A binder for this site had two surfaces to satisfy at once. One was the edge of a strand, where greasy side chains alternated with acidic ones and the backbone was open for pairing. The other was a neighboring helix lined with acids and amides, with only a few apolar patches between them. Grease alone would strand the charges, and charge alone would leave the apolar patches uncovered.

The target was ribosome maturation factor RimP from Acholeplasmataceae, possibly one domain of it. The binder was a minibinder of 63 residues.

Target sequence: MNFDKITNIITEILKELNMKLYSIKFKNEFGAQILEILIDEENLSHDIIEPINNKIIEAVSDELPDSVFLEVSSVGLERPLNNIEEVKAHKGGFLHIVSDFYKGDAVLEDVKEDVLVIAANQKGRKVIKEIPYSKISKIRKAIKF

Starting binder sequence: RIIIEVDSDEEIVRLARRKKRELRKTATVLPSFFYADGERVANFLIQRPGEPLQTMHIVIKPN

Folding the sequences together gives this model.
């Protein structure tokens, strides 16, 4: 599998649609090898993503082993938040945070001077925590079910 | 369009493989997945000589 060639093909297809590739990675899931393609868009409907998916699979099918499935989705549902400005923009939203003393889901209540004020559920109680952004190793959007 | 509901994500992959195997007896089949509007869709791009390109969808919803 020529990963660089596949990446270039997908990038050009998305560029023609004024879209950007967020990531392309290979994963094993549900007994299958999956090439995951994330588009840097917040929310793509069926009507938008279906023709994109068809274009991509048609263009890269010869480069894919028969055992590999292509999967196309948007990044926006669980998008990593890469800087404090993106975190501020997600105020009021549901997050997943990884730090040395807190790892889990929480609601972002506020951001004050680069300190996140979060509401977490610990043992059935709402607990307010303040975590400096500098102490967070990973932070992303999360889906509350 | 065919709508099939499955109970687990492992069944999603098994169904997609089986369907690809069945369809490729008569056509060139390019399977993929996409995720949109809270649903995973198994998408099959179907190519037959002398015919327009066709698609088939299996909508896969975990229960």
């Amino acid at each position: 599998m020529n990963f660089d060639k596949i990446t270039n093909i997908i990038t050009e297809i998305l560029k023609e649609l004024n879209m950007k590739l967020y990531s392309i990675k290979f994963k094993n899931e549900f007994g299958a090898q999956i090439l995951e393609i994330l588009i840097d868009e917040e929310n793509l409907s069926h009507d938008i993503i279906e023709p994109i998916n068809n274009k991509i699979i048609e263009a890269v099918s010869d480069e894919l082993p028969d055992s590999v499935f292509l999967e196309v989705s948007s990044v926006g549902l669980e998008r990593p938040l890469n800087n404090i400005e993106e975190v501020k923009a997600h105020k009021g939203g549901f997050l997943h945070i990884v730090s040395d003393f807190y790892k889990g889901d929480a609601v972002l209540e506020d951001v004050k001077e680069d300190v996140l004020v979060i509401a977490a559920n610990q043992k059935g109680r709402k607990v307010i925590k303040e975590i400096p952004y500098s102490k967070i190793s990973k932070i992303r959007k999360a889906i509350k079910f | 369009r065919i709508i099939i509901e499955v109970d687990s994500d492992e069944e999603i992959v098994r169904l997609a493989r089986r369907k690809k195997r069945e369809l490729r007896k008569t056509a060139t089949v390019l399977p993929s997945f996409f995720y949109a509007d809270g649903e995973r869709v198994a998408n099959f791009l179907i190519q037959r000589p002398g015919e327009p390109l066709q698609t088939m969808h299996i909508v896969i919803k975990p229960n």

The structures and binding effects described here, however plausible, were all computed, and none was measured.

In the starting model, the binder's second strand paired its backbone with the target's Leu70 and Val72. Its first helix lay over the target's Phe30, Ala32 and Phe69, while its later strands reached toward the target's helix. Each candidate was compared with the best design so far, which I'll call the reference.

We looked first at F34I together with H57K. Predicted call: enhances binding, by a wide margin. The binder's Phe34 had packed on the target's His46, Ile49, Glu50, Asn53 and Val72, and Ile34 kept all but Val72. His57 had hydrogen-bonded to the target's Glu50, whereas Lys57 only skimmed Glu50 and Asn54. Elsewhere, the binder's Lys20 came to rest on the target's Phe69. Lysine's positive charge may have suited the acidic neighborhood, but the two substitutions came together and neither could take the credit. Both went into the new reference.

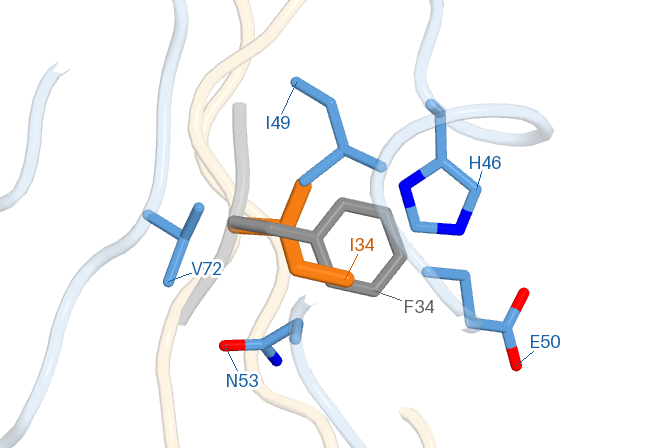
F34I, with old side chain gray, new one orange and target residues blue, including His46, Ile49, Glu50, Asn53 and Val72. These views use one predicted model apiece and draw its polar contacts as dashes; only those that persist from model to model count as bonds in the text.

Next came L30M, V41Y and L53N. Provided all three were present, the binder's hold on the target was predicted to loosen. Met30 kept Leu30's packing on the target's Ile57 and Glu58 and added Ser61. Tyr41 stayed on His46, as Val41 had. Asn53, however, lost the contact Leu53 had made with Glu58, and the binder's Ile34 came away from His46. Tyrosine's extra bulk may have disturbed the fit, though the contacts couldn't say which substitution mattered. The reference stood.

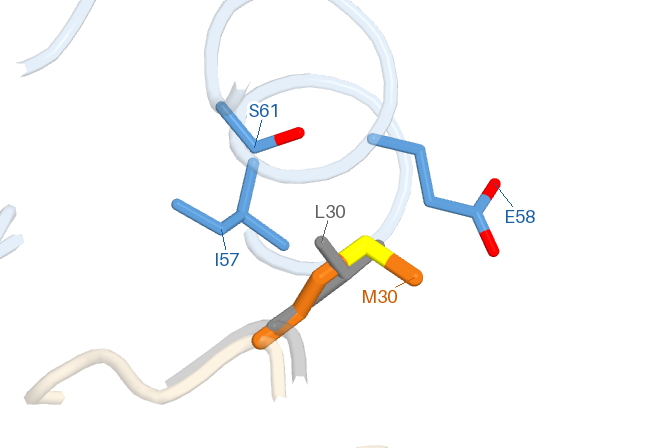
L30M beside the target's Ile57, Glu58 and Ser61.

Then S32V, F33Y and R40H were tried as a set. Honestly, that candidate looked like a step backward in the predictions, and a large one. In the reference, the binder's Ser32 hydrogen-bonded to the target's Asn53, Phe33 packed on Ile34, Phe69 and Glu71, and Arg40 formed salt bridges with Glu29 and Glu71. The variant's placement was too uncertain for its new contacts to be read. One plausible contributor was valine's inability to replace serine's side-chain hydrogen bond. All three changes were dropped.

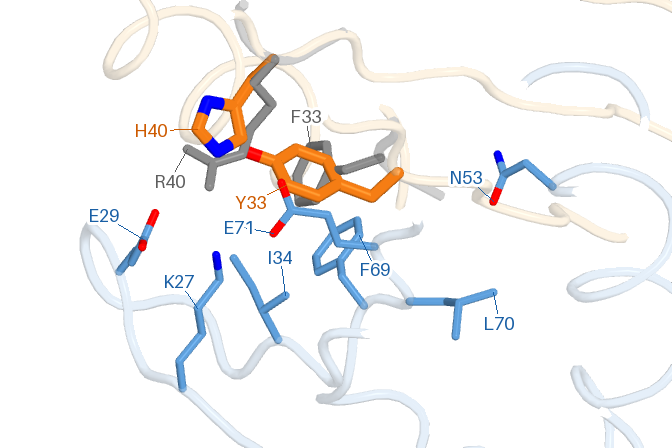
F33Y and R40H, with the variant laid onto the earlier design's pose, near the target's Lys27, Glu29, Phe69 and Glu71.

We looked at K57L on its own. Predicted call: enhances binding. Lys57 had made only marginal contact with the target's Glu50 and Asn54, and Leu57 made no steady contact at all. The binder's Leu53 even lost its packing on Glu58. The interface contacts therefore didn't explain the gain; any benefit was probably indirect, perhaps through leucine's apolar character within the binder. Leu57 was carried forward.

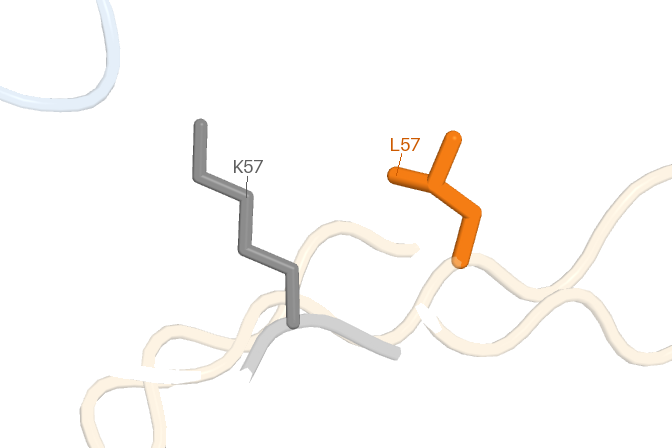
K57L, with the old binder laid onto the new pose and no target residue close enough to be drawn.

Provided F44L was present, the binder's hold was predicted to loosen. Neither Phe44 nor Leu44 touched the target steadily, so this effect too had to be indirect. The binder's Ala16 and Lys20 both lost their packing on the target's Phe69, while the backbone of Phe33 gained a hydrogen bond to Asn53. The smaller leucine may have let the helix settle differently, but that was only an inference. The reference kept Phe44.

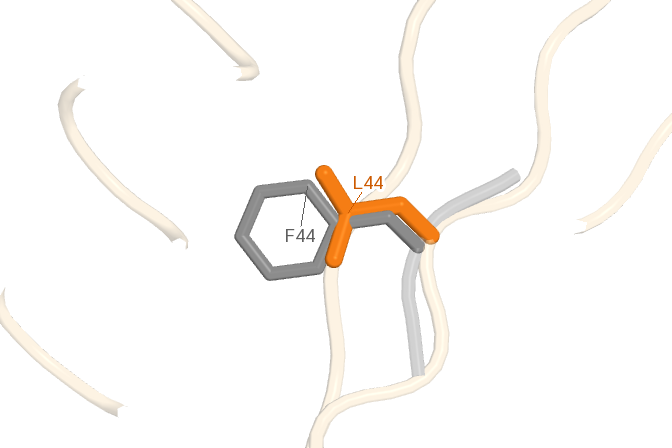
F44L, at a position with no target residue close enough to be drawn.

The next candidate paired F33L with I34F. Honestly, it looked like a step backward, and the predicted loss was large. Leu33 kept the packing on the target's Phe69 and Glu71, and the backbone pairing with Leu70 and Val72, but lost the target's Ile34. Phe34 kept Ile34's four contacts and added Val72. Meanwhile, the binder's Arg17 left Phe69, and Lys20 lost its hydrogen bond to the backbone of Asp66. Leucine may have covered the apolar patch less well than the aromatic ring had, though the pairing left the blame unassigned. Neither change was kept.

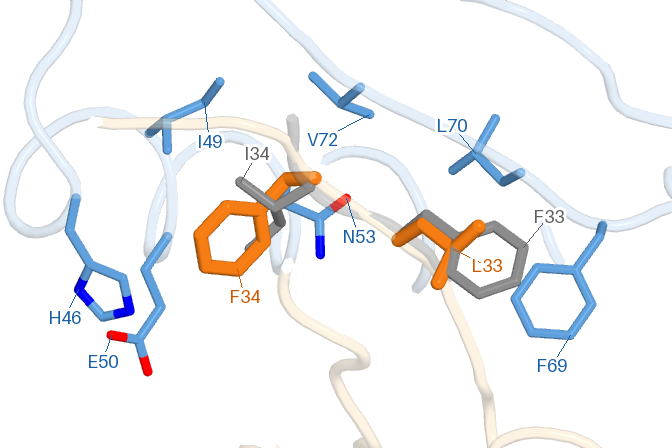
F33L and I34F near the target's His46, Ile49, Glu50, Asn53, Phe69 and Val72.

We looked at R40I. Predicted call: reduces binding, severely. The binder's Arg40 had bridged the target's Glu29 and Glu71, despite sitting close to the like-charged Lys27. With isoleucine, the model gave no dependable placement, so no replacement contacts could be described. The simplest inference was charge: isoleucine had nothing to offer two acids. Arg40 stayed.

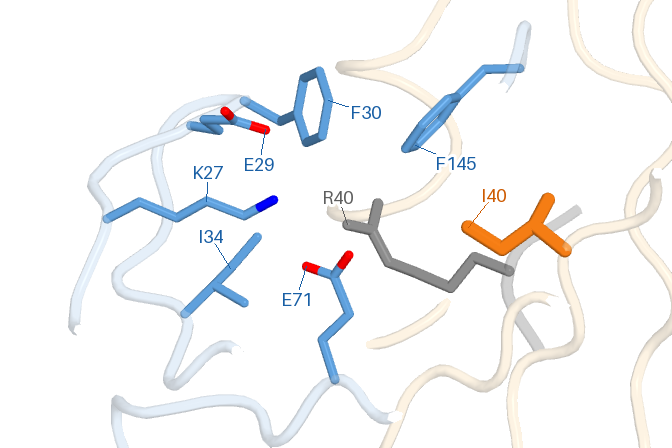
R40I near the target's Lys27, Glu29, Ile34 and Glu71.

Provided V41L and L45Y were present together, the binder's hold was predicted to loosen badly. Leu41 kept Val41's packing on the target's His46. Leu45 had packed on Asn54 and Glu58; Tyr45 kept Asn54, exchanged Glu58 for Ile57, and hydrogen-bonded to Asn53 and Asn54. Those local gains came with losses across the helix, where Arg17 and Lys20 left Phe69 and Arg24 lost its salt bridge with Asp66. Tyrosine's bulk may have shifted the binder, but its effect wasn't separated from that of V41L. Both were rejected.

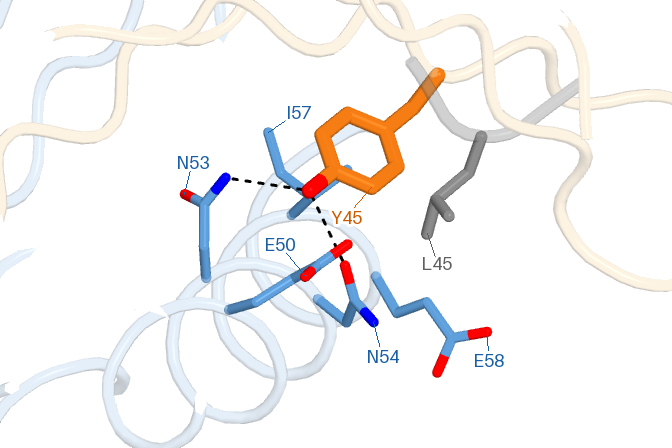
L45Y near the target's Glu50, Asn53, Asn54, Ile57 and Glu58.

Another set combined I34F, F44L and L53Q. Honestly, this candidate looked like an improvement in the predictions. Phe34, the starting residue at that position, held the same four target residues as Ile34: His46, Ile49, Glu50 and Asn53. Leu44 just grazed Phe69, and Gln53 hydrogen-bonded to Glu58, which Leu53 had not been touching. Elsewhere, Arg17's side chain gained a hydrogen bond to the backbone of Phe30, and Pro31 paired its backbone with Leu70. Glutamine's polarity suited an acidic neighbor, a possible contributor. F44L had scored poorly alone, so its value here may have depended on its companions. All three entered the new reference.

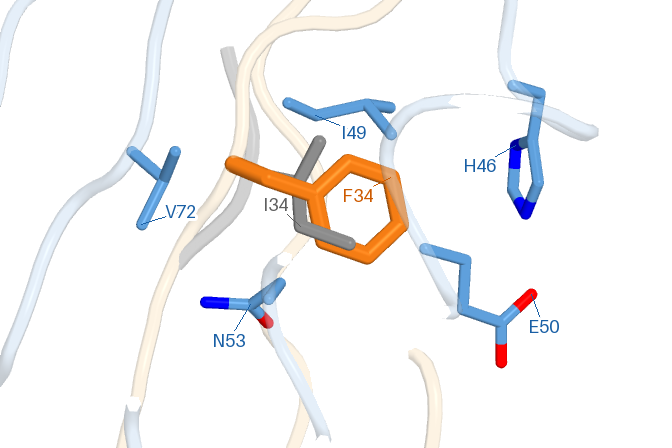
I34F near the target's His46, Ile49, Glu50, Asn53 and Val72.

We looked at D37Y. Predicted call: reduces binding, by a wide margin. The binder's Asp37 had hydrogen-bonded to the target's Asn43 and paired its backbone with Leu44. Tyr37 packed on Leu44 and Ser45 instead, giving up both polar links. Arg17 also lost its hydrogen bond to Phe30's backbone. The inference was that tyrosine's added surface didn't repay the lost polar contacts. Asp37 remained.

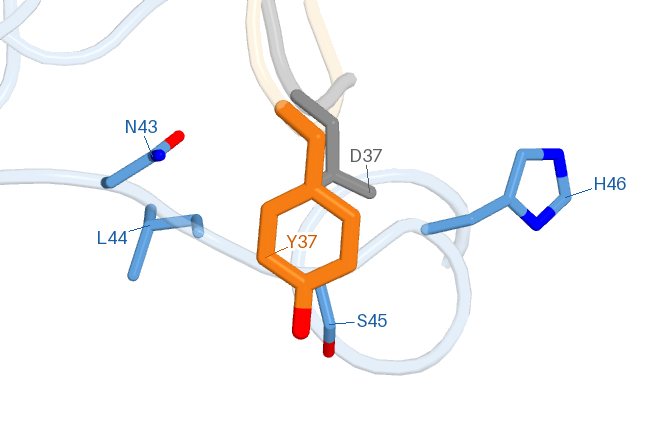
D37Y near the target's Asn43, Leu44, Ser45 and His46.

Provided F33I was present, the binder's hold was predicted to loosen. This substitution came alone, which made it informative. Ile33 preserved the packing on the target's Phe69 and Glu71 and both backbone partners, Leu70 and Val72, but lost contact with the target's Ile34. Arg17 also gave up its hydrogen bond to Phe30's backbone. The smaller, non-aromatic side chain plausibly left part of the apolar patch uncovered. Phe33 was retained.

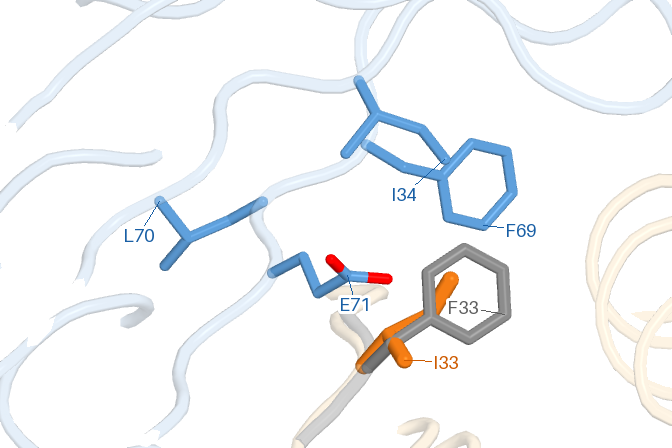
F33I near the target's Ile34, Phe69, Leu70 and Glu71.

R17K and R24P followed as a pair. Honestly, the double mutant looked like a step backward, with a large predicted loss. The binder's Arg17 had hydrogen-bonded to the backbone of the target's Phe30 and Gly31 while packing on Gly31, Ala32 and Phe69. Arg24 had hydrogen-bonded to the backbone of Asp66. The variant had no trustworthy placement, so its contacts stayed unknown. Proline commonly disrupts helices, a likely liability at position 24, but R17K wasn't tested separately here. Neither was adopted.

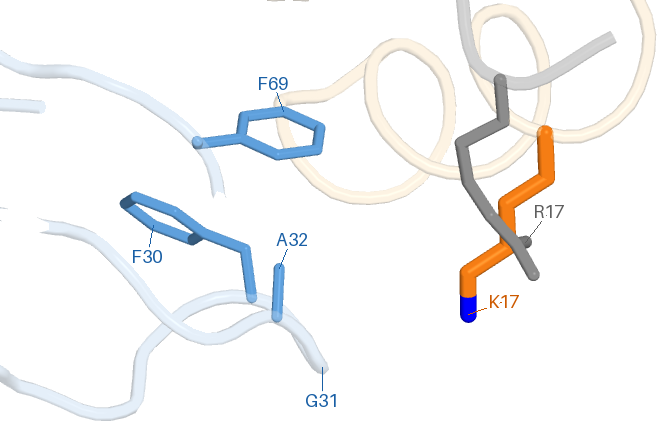
R17K near the target's Phe30, Gly31, Ala32 and Phe69.

We looked at A16M, R17K and S32V together. Predicted call: reduces binding, again severely. Ala16 had rested on the target's Phe69, Arg17 had held the Phe30 and Gly31 backbone, and Ser32 had hydrogen-bonded to Asn53 while packing on Ile57 and Leu70. Once more the variant couldn't be placed reliably. Methionine's greater bulk may have crowded the helix against the target, but the three effects couldn't be separated. The reference was unchanged.

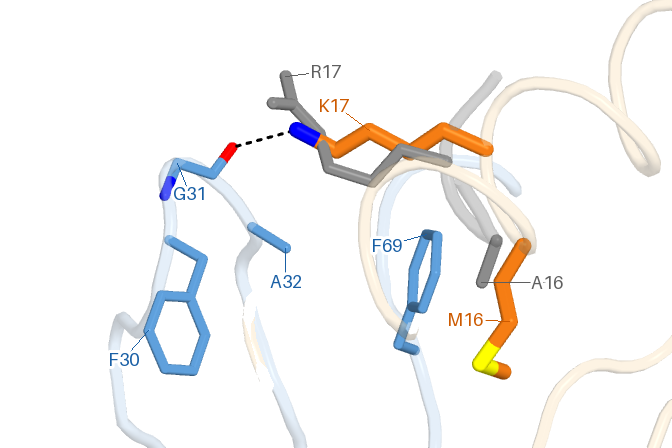
R17K and A16M near the target's Phe30, Gly31, Ala32 and Phe69.

Provided D9Y, F33R and D37W were all present, the binder's hold was predicted to loosen greatly. Arg33 kept the backbone pairing and the packing on Phe69 and Glu71, and added salt bridges with Glu29 and Glu71, but it lost the target's Ile34 and sat near Lys27. Trp37 kept the backbone link to Leu44 but lost the hydrogen bond to Asn43. Tyr9 found no steady contact where Asp9 had sat near like-charged Glu29. Charge was probably a poor substitute for an aromatic ring at position 33, though this set didn't isolate it. All three were discarded.

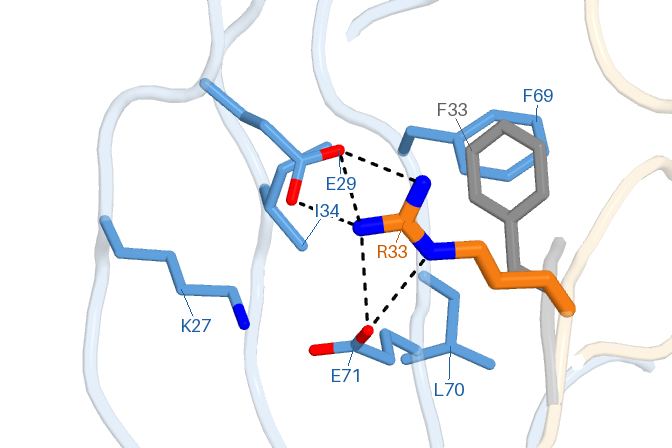
F33R near the target's Lys27, Glu29, Ile34, Phe69 and Glu71.

The next set was R14Q, R17E and Q53L. Honestly, it looked like a wash in the predictions. Gln14 exchanged Arg14's packing on the target's Phe30 for a hydrogen bond to that residue's backbone. Glu17 kept only the packing on Phe69, and Leu53 barely met Glu58. Gln14's new polar contact may have offset some losses, but the combination hid the individual effects. The reference stayed as it was.

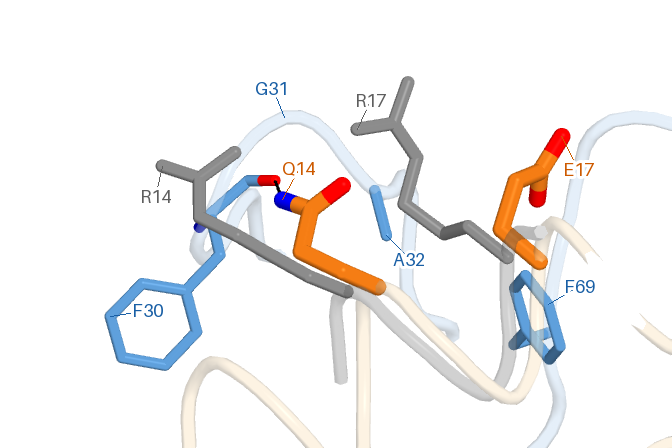
R17E and R14Q near the target's Phe30, Gly31, Ala32 and Phe69.

We looked at D9V with K20R. Predicted call: reduces binding. Val9 escaped the like charge of the target's Glu29 but only grazed Phe30. Arg20 kept Lys20's hydrogen bond to Asp66's backbone and added a salt bridge to that residue, yet lost the packing on Phe69. Ala16 also came off Phe69. The extra charge pairing apparently didn't compensate for lost apolar cover, though two changes were involved. Neither was carried forward.

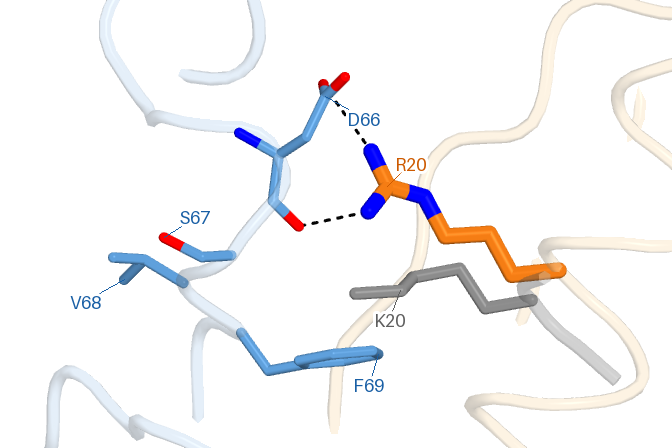
K20R near the target's Asp66, Ser67, Val68 and Phe69.

The overall best was therefore the candidate that brought in I34F, F44L and L53Q on top of K57L. Relative to the start, it carried F44L, L53Q and H57L, with Phe34 back in place, and its predicted binding was far better.

Final binder sequence: RIIIEVDSDEEIVRLARRKKRELRKTATVLPSFFYADGERVANLLIQRPGEPQQTMLIVIKPN

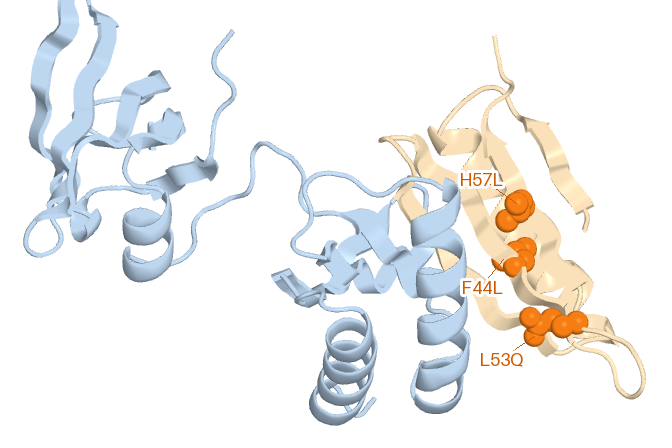
The whole final complex, with target pale blue, binder pale orange, and the side chains that differ from the start as orange spheres.

What did this target want? At position 33, the predictions favored phenylalanine over the target's Ile34 and Phe69: isoleucine lost ground alone, and leucine, tyrosine and arginine all appeared in losing combinations. At position 40, they favored arginine facing Glu29 and Glu71, with isoleucine a clear single failure. At position 37, they favored a compact, polar aspartate near Asn43 over bulky tyrosine.

Position 34 needed an apolar side chain against the target's helix, and both isoleucine and phenylalanine featured in improved designs. Serine at 32 was the safer choice for reaching Asn53, though valine was never tested alone. Along the binder's helix, cover over Phe69 seemed worth preserving, but the case for Arg17 was less settled, since one combination without it broke even. Leucine was favored over lysine at 57 despite making no steady contact. Glutamine at 53 could reach Glu58, but its own contribution remained unproven, as did that of leucine at 44.

The predictions advised against removing Arg40's charge, shrinking Phe33, or trading Asp37's polar links for bulk. They also counseled caution with proline in the helix, and with any new contact that cost the binder its grip elsewhere.